# Editing a minibinder against a Paracoccus acetyltransferase

The target was an acetyltransferase (GNAT) family protein from Paracoccus: MTRQAVQIVSPIPAAHLPAAARLWWAHFGRARRPPPPMRPDHGIAALDAEGRVAGVLGLRDGSGGLLTDEAAAGWPWLYRAAPETADLVIDGVAVNRLRSGAGRALVQRASAEARRRGRPGLRAEVRLRNEAALAFWRSLGFVEVTRGRYGWPWSGRVVVMRLALT

The starting design was an 82-residue minibinder: MKTMEELFEEIKNLTADELIAFAKEQLDKIKSAEEALIYMLTFGRRFHELYVAGKIKNEKKQKEEFLKVLDKIDDKKEELEQ

Predicted complex (target, then binder):
């Protein structure tokens, strides 16, 4: 069995931003709309052996998220903010091949980035009905800290999960 | 099942209070998760148009009432997905 080498990069190099944006937007974006510009220092990419984007993880902090106008793209006054946090927030993880280990590697790099930036932890915000995502985050040591109706009204109930790094 | 455009044609002239009342009337008529999503998005579009036009006069009350109705539609959507 040939082991697939995965290189994790952050900030996302300019050459990889379009492919990272397309991968992320395919999983979390709105149909029929192009992705807004991506912020290289608010993302982590996984590259395959051919140097192609095989995974992307978005990061969100007080300056915003992976895409420059993500929160402004919808109807902002209908948006319900999750509780404030000093954690570095993971704003979606998208991979080309499930169970390839790329998702875990991306989150491990996000932990290193959070420590480097002086953040006390990582946060993930997960739809309550997304059992696979909940299991993934729990397998990485994330624990639920609260739940509620956060985000857009059609997003449903959200579980706020945290990994303490301090 | 109505398309988003067909539904929007029905609601495009409603005030905020009329939209809220109309949305409440739809709760028992929603038959699928897809229909629930179409309703929530289409109602959201109309509410946003009213907001941008400066026609949300009692923002706190009207926003709170509208969000409550959308939450009930989302609850129905979850029921229909099971």
């Amino acid at each position: 069995m040939t082991r697939q080498a995965v290189q994790i990069v952050s900030p996302i190099p300019a050459a990889h931003l379009p492919a990272a944006a397309r991968l992320w937007w395919a999983h979390f974006g709105r149909a029929r709309r192009p992705p807004p510009p991506m912020r290289p220092d608010h993302g982590i990419a996984a590259l395959d052996a051919e140097g192609r984007v095989a995974g992307v993880l978005g990061l969100r902090d007080g300056s915003g998220g992976l895409l420059t106008d993500e929160a402004a793209a919808g109807w902002p006054w209908l948006y319900r903010a999750a509780p404030e946090t000093a954690d570095l927030v993971i704003d979606g993880v998208a991979v080309n091949r499930l169970r390839s280990g790329a998702g875990r590697a991306l989150v491990q790099r996000a932990s290193a980035e959070a420590r480097r930036r002086g953040r006390p932890g990582l946060r993930a915000e997960v739809r309550l009905r997304n059992e696979a995502a909940l299991a993934f985050w729990r397998s990485l040591g994330f624990v639920e800290v609260t739940r509620g109706r956060y985000g857009w009204p059609w997003s449903g109930r959200v579980v706020v999960m945290r990994l303490a790094l301090t | 099942m109505k398309t988003m455009e067909e539904l929007f044609e029905e609601i495009k002239n409603l005030t905020a209070d009329e939209l809220i009342a109309f949305a409440k009337e739809q709760l028992d008529k929603i038959k699928s998760a897809e229909e629930a999503l179409i309703y929530m998005l289409t109602f959201g579009r109309r509410f946003h148009e009213l907001y941008v036009a400066g026609k949300i006069k009692n923002e706190k009350k009207q926003k709170e009432e509208f969000l409550k109705v959308l939450d009930k539609i989302d609850d129905k959507k979850e029921e229909l997905e099971q």

The site had two kinds of surface. Target residues W75, W77, L78, P153 and W154 formed a hydrophobic patch, while R80, R127, R129, R149 and R157 supplied positive charge from loops. The binder's third helix laid L37, M40 and L41 against target W154, R45 and H48 against W75, and F47 and Y51 against W77. Its fourth helix covered target L78 and P153 with F66, L67 and L70, then met the arginines with an acidic run of D71, D74, D75, E78 and E81.

All structures and binding effects here were computed, not measured. In each round, a script applied a pair of edits to the best design so far.

Round 1. Introduced into the binder, L67F/D74N improved the predicted affinity. Binder L67 had rested on target L78, and the larger phenylalanine ring reached R80 and P153 as well. At position 74, the binder traded a salt bridge with target R149 for packing against W154. Broader coverage of the hydrophobic patch may have outweighed the lost charge pair, though the edits' contributions could not be separated. Both were carried forward.

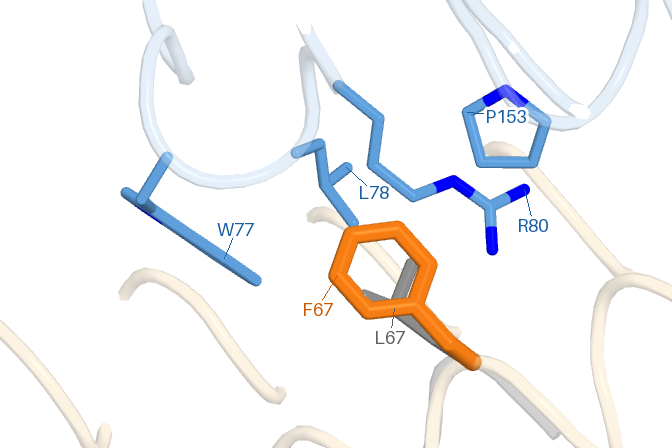
Binder edit L67F, with the old side chain in gray, the new one in orange, and target W77, L78, R80 and P153 in blue. Throughout, dashed lines are the polar contacts of just the one model drawn; the description keeps to bonds found in a majority of the models.

Round 2. Next came L70F/E78A, which sharply lowered predicted affinity relative to the best design so far. Binder L70 had sat against target P153, and E78 against R129. The variant could not be placed reliably on the target, so there were no new contacts to inspect. A rigid ring may have crowded the proline, or alanine may have removed a useful acid near the arginines.

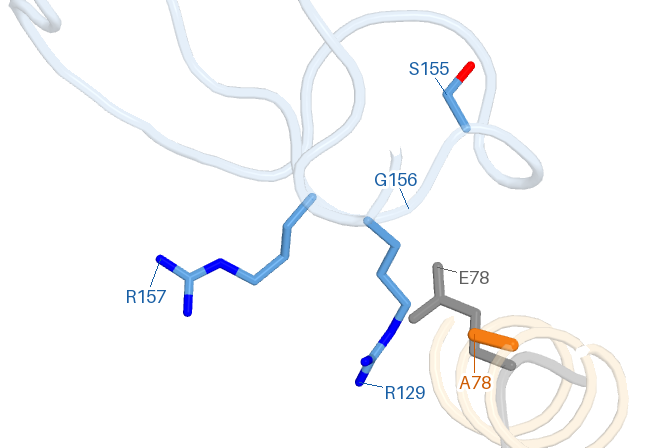
Binder edit E78A beside target R129, S155, G156 and R157.

Round 3. The prediction for D71S/D75N was a much worse binder. Binder D71 had formed salt bridges with target R80 and R149, and D75 had also paired with R149. Serine and asparagine can hydrogen bond but carry no charge, and no dependable binding arrangement emerged. Stripping these acidic partners from target R149 was a plausible cause.

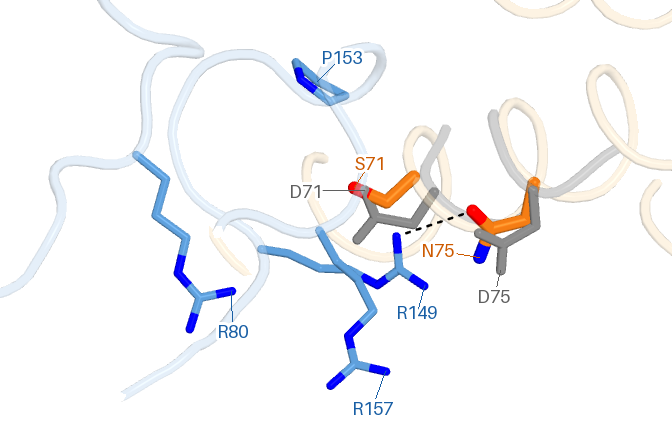
Binder edits D71S/D75N near target R80, R149, P153 and R157.

Round 4. With the binder carrying D75E/E78R, affinity was expected to fall steeply. The first edit lengthened the acid that had paired with target R149, and the second put a positive charge where the binder had touched R129. The modelled complex was too uncertain to interpret, leaving charge repulsion and a misplaced carboxylate as possible explanations.

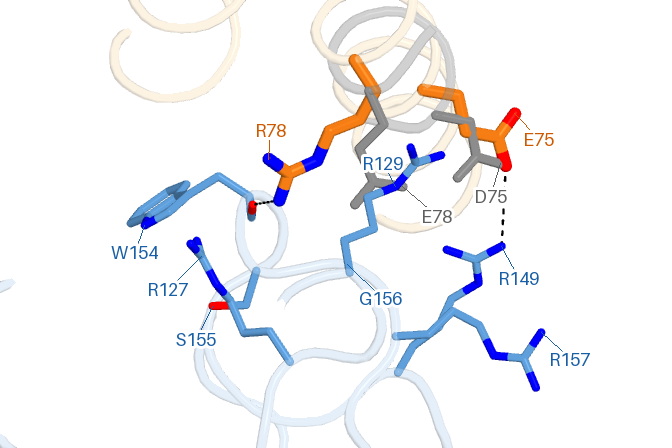
Binder edits D75E/E78R with target residues including R127, R129, R149 and R157.

Round 5. Against the best design so far, D75N/Q82E was predicted to be much the weaker binder. Binder N75 held target R149 by a hydrogen bond in place of the salt bridge. New salt bridges joined binder E82 to target R129 and binder E78 to R149, but binder H48 and F66 came off target W77, and N74 came off W154. Charge pairs added elsewhere apparently could not make up for these losses.

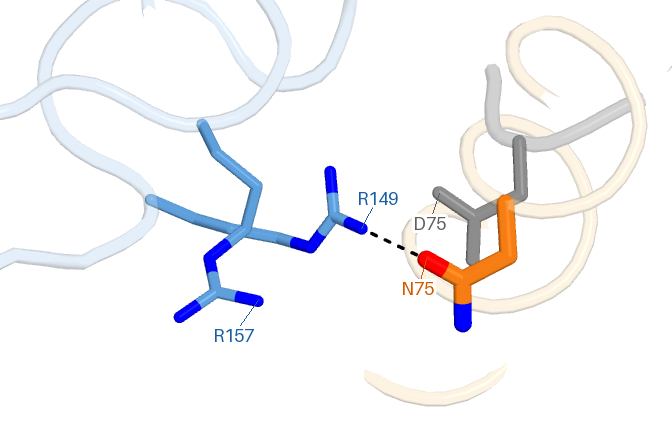
Binder edit D75N beside target R149 and R157.

Round 6. Putting L37K/L70Q into the binder compromised its computed affinity. Binder L37 had leaned on target W154, whereas lysine found no lasting partner. Q70 still touched target P153, but brought a polar amide to a nonpolar ring, and binder F66 lost its contact with W77. Either leucine may have been providing useful hydrophobic cover.

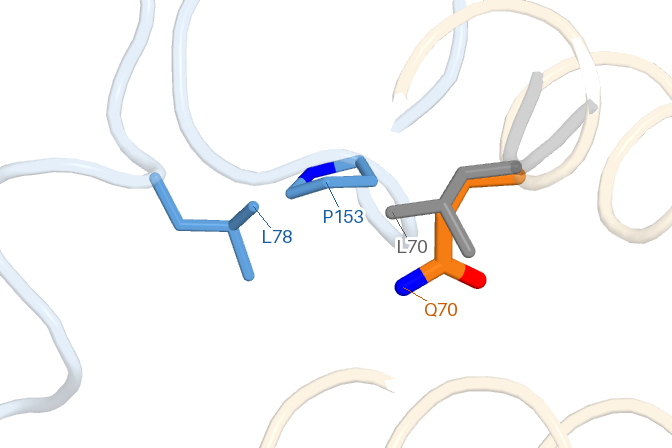
Binder edit L70Q next to target L78 and P153.

Round 7. The next pair was Y51F/D75T, and modelled affinity dropped far below that of the best design so far. Binder F51 stayed against target W77 without its hydroxyl, while T75 exchanged the salt bridge to R149 for a hydrogen bond. As in round 5, binder H48 and F66 lost their packing on target W77, and N74 on W154. The shared pattern suggested that the charge at position 75 helped seat the wider interface.

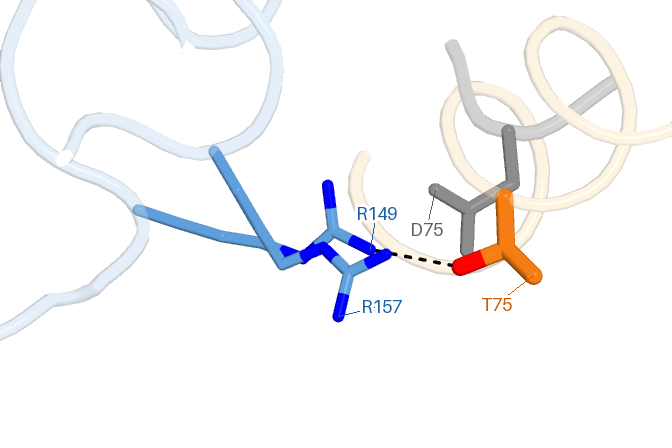
Binder edit D75T with target R149 and R157.

Round 8. D71E/D75Q came out of the calculation as probably a far worse binder. Both side chains grew longer, and position 75 also lost its charge. The original aspartates had engaged target R80 and R149 between them, but the variant gave no trustworthy structure for comparison. Simply keeping an acid at binder position 71 was evidently not enough.

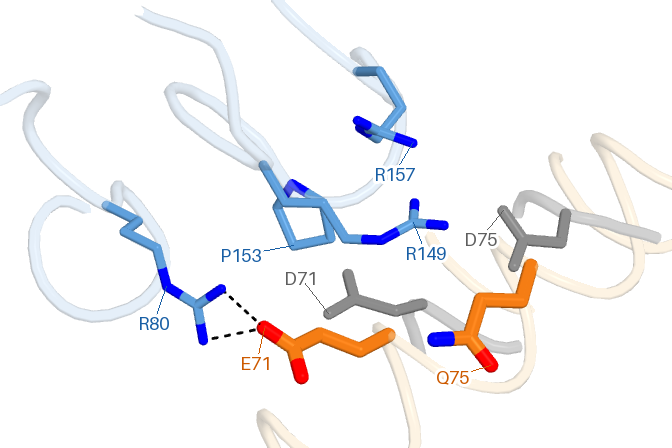
Binder edits D71E/D75Q alongside target R80, R149, P153 and R157.

Round 9. Once the binder carried M40P/Y51I, its predicted affinity fell. Binder M40 had packed against target W154, which proline only grazed. I51 still met target W77, but binder K63 lost its hydrogen bond to that residue's backbone. Proline lacks the backbone NH that a helix relies on, so strain in the third helix may have added to the cost of the weaker contacts.

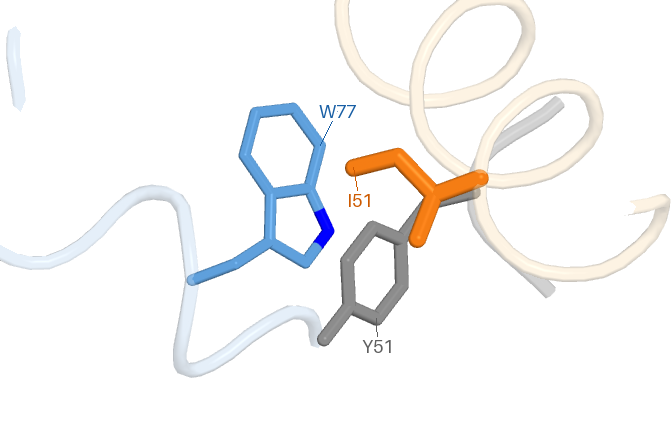
Binder edit Y51I next to target W77.

Round 10. Compared with the best design so far, D71E/N74L was computed to bind far more weakly. Binder D71 had bridged target R80 and R149, and N74 had lain against W154. Where the variant would sit was unclear. Leucine might seem a natural partner for tryptophan, but this spot may have needed a small polar group, or the longer acid at 71 may have fitted the arginines poorly.

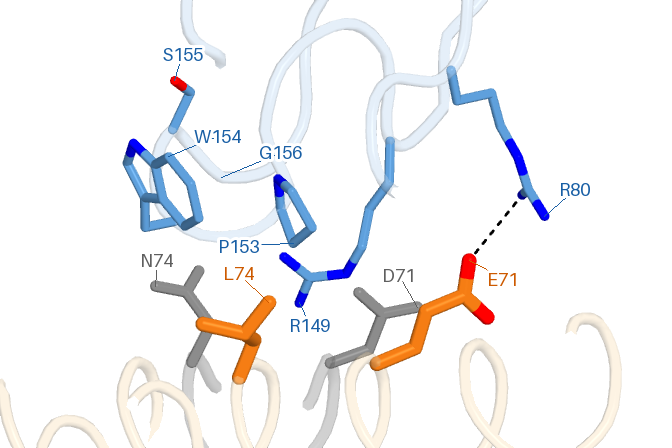
Binder edits D71E/N74L with target residues including R80, R149, W154 and G156.

Round 11. Introducing F47L/D75K severely compromised the predicted affinity. Binder L47 remained against target W77, but K75 scarcely reached R149, whose charge it now shared. Binder D71 also lost its salt bridge to R149, and H48 lost both its packing and its hydrogen bond with W77. New contacts from binder I56 to target W77 and from E78 to R149 did not compensate. The charge reversal seemed the likelier cause.

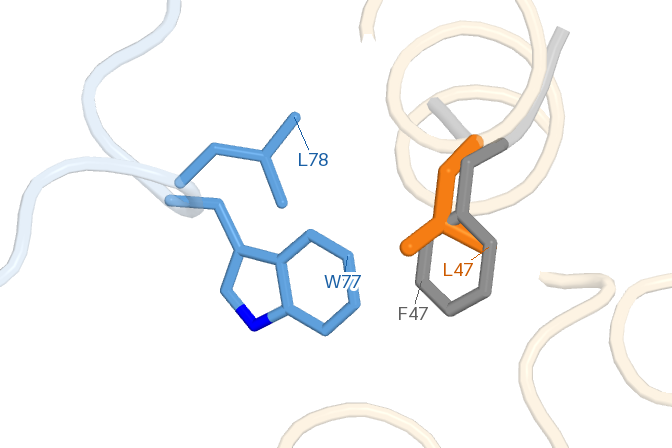
Binder edit F47L beside target W77 and L78.

Round 12. Then came F66L/Q82Y, which left modelled affinity about level with the best design so far. Leucine preserved the contact that binder F66 had made with target W77. At the binder's tail, Q82 had lacked a regular partner, while tyrosine lay against target R129 and hydrogen bonded to it. The added contact brought no clear net benefit, and the edits were not kept.

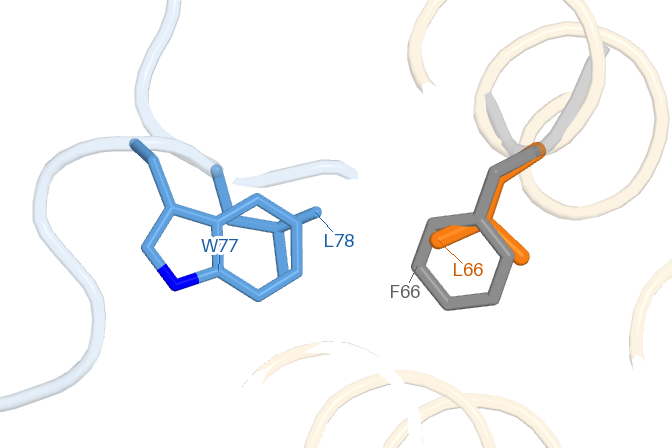
Binder edit F66L near target W77 and L78.

Round 13. The computed verdict on K63R/D75A was a far worse binder. Binder K63 had packed against target W77 and hydrogen bonded to its backbone, roles that arginine could in principle fill. Alanine, however, could not replace the salt bridge from binder D75 to target R149. With no convincing model of the complex, suspicion of D75A rested on chemistry and the earlier rounds.

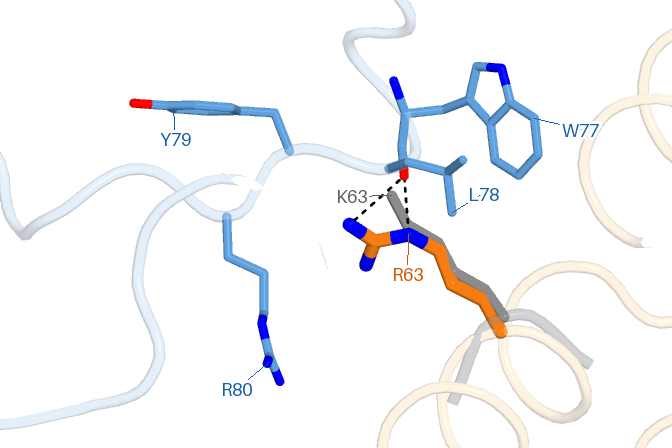
Binder edit K63R with target W77, L78, Y79 and R80.

Round 14. With R45L/L70K in place, affinity was predicted to fall a long way. Binder L45 kept the contact with target W75 and added L78. K70 left target P153 to hydrogen bond with the backbone of W77 and L78, and the whole binder shifted. Among other changes, its M40 moved from target W154 to P153, and its H48 let go of W77. A charged side chain in a hydrophobic spot may have favored this poorer arrangement.

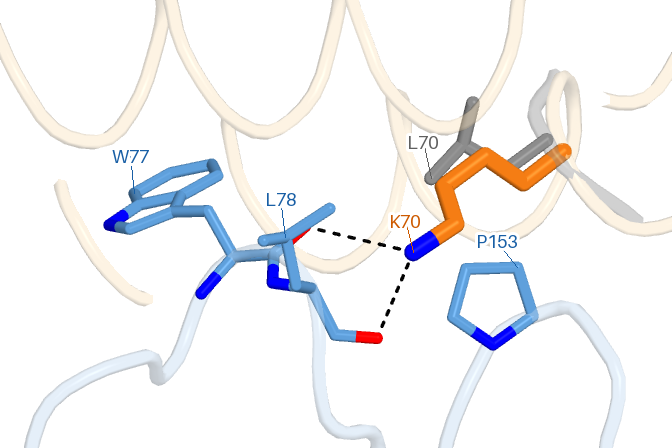
Binder edit L70K near target W77, L78 and P153, with the old binder laid onto the new pose.

Round 15. Set against the best design so far, L41K/G44S was predicted to be the stronger binder. Binder G44 had only brushed target W75, W77 and L78, whereas serine nestled against W75, P153 and W154. K41 maintained the packing on W154, presumably through its hydrocarbon stem. Binder I56 and E59 gained contact with target W77 as H48 and F66 lost it, and F47 reached L78. Serine filling a small gap was an appealing explanation, but it was not tested alone. Both edits were carried forward.

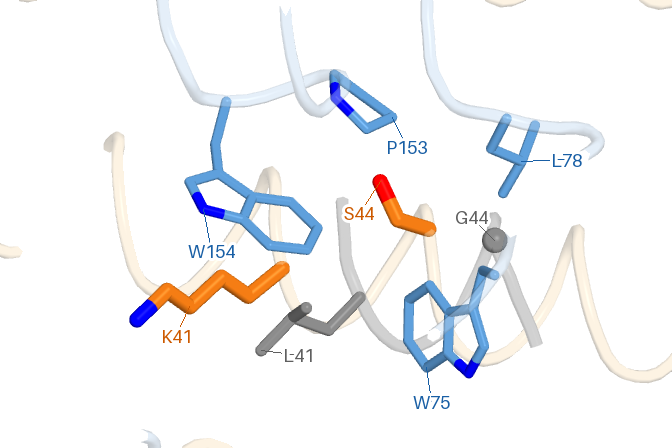
Binder edits L41K/G44S among target W75, L78, P153 and W154.

Round 16. Added to this design, K63R/L70M roughly conserved the predicted affinity. Binder R63 reproduced lysine's packing and backbone hydrogen bond at target W77, and the flexible, nonpolar M70 took leucine's place on P153. The tolerance of K63R here pointed further toward D75A as the problem in round 13, although the surrounding design differed. Neither edit was retained.

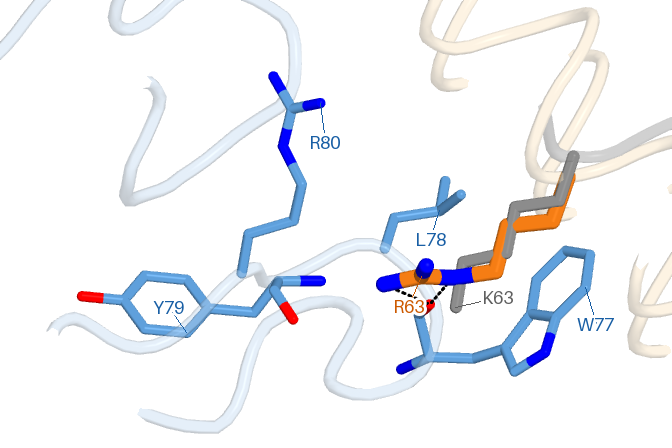
Binder edit K63R beside target W77, L78, Y79 and R80.

Round 17. The pair F47A/K77R neither clearly raised nor lowered computed affinity relative to the best design so far. Binder A47 still touched target W77 but lost L78, which binder F66 picked up. Binder R77 remained close to the like charge of target R127 and added a hydrogen bond to the backbone of W154. Gains and losses may have cancelled, and the pair was not kept.

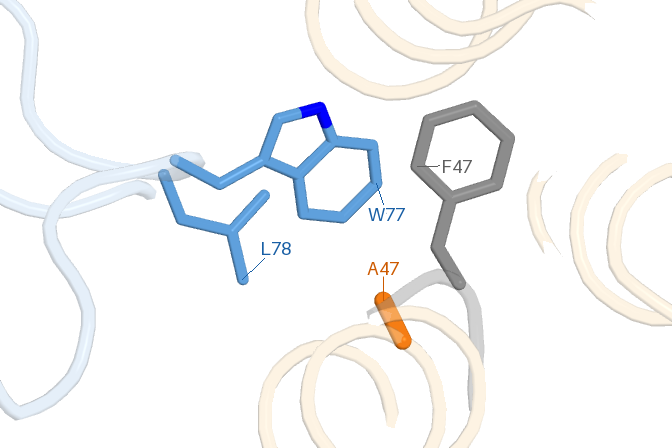
Binder edit F47A with target W77 and L78.

The best design overall carried L41K/G44S/L67F/D74N, from rounds 1 and 15, and was predicted to bind far better than the start: MKTMEELFEEIKNLTADELIAFAKEQLDKIKSAEEALIYMKTFSRRFHELYVAGKIKNEKKQKEEFFKVLDKINDKKEELEQ

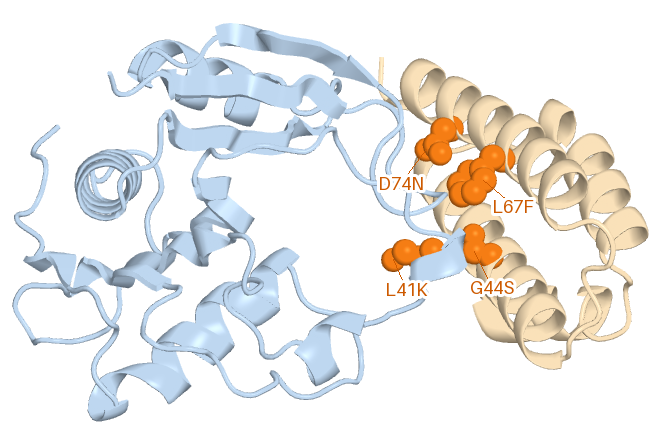
The final complex, with the target in pale blue, the binder in pale orange and the side chains that differ from the start as orange spheres.

So what did this target want from a binder? The predictions most consistently favored aspartate at binder positions 71 and 75, where both paired with target R149 and D71 also held R80. Every variant that changed either fared far worse, even with glutamate, suggesting that length mattered along with charge, although each carried a second edit. Binder E78 also looked worth keeping, since it packed on target R129 and formed a salt bridge with R157 in the confidently modelled final complex.

Over the hydrophobic patch, the predictions favored close packing. That meant an aromatic ring at binder position 67 across target L78, R80 and P153, and leucine or methionine at 70 against P153. The best design also had a small serine at 44 among target W75, P153 and W154, with binder L37, M40 and K41 covering W154. Its neutral, polar N74 packed on W154 and hydrogen bonded to the backbone of target P153 and G156. Around target W77, it kept tyrosine at 51, and either lysine or arginine served at 63. Binder positions 47, 66, 77 and 82 each accepted a change in at least one pairing.

The changes to avoid, on these predictions, were any replacement of the two aspartates, loss of the acid at 78, a polar, charged or aromatic residue at 70, and probably proline within the third helix. Extra contacts at the binder's tail brought no evident gain. The favored designs covered more of the hydrophobic patch while leaving D71 and D75 paired with target R149.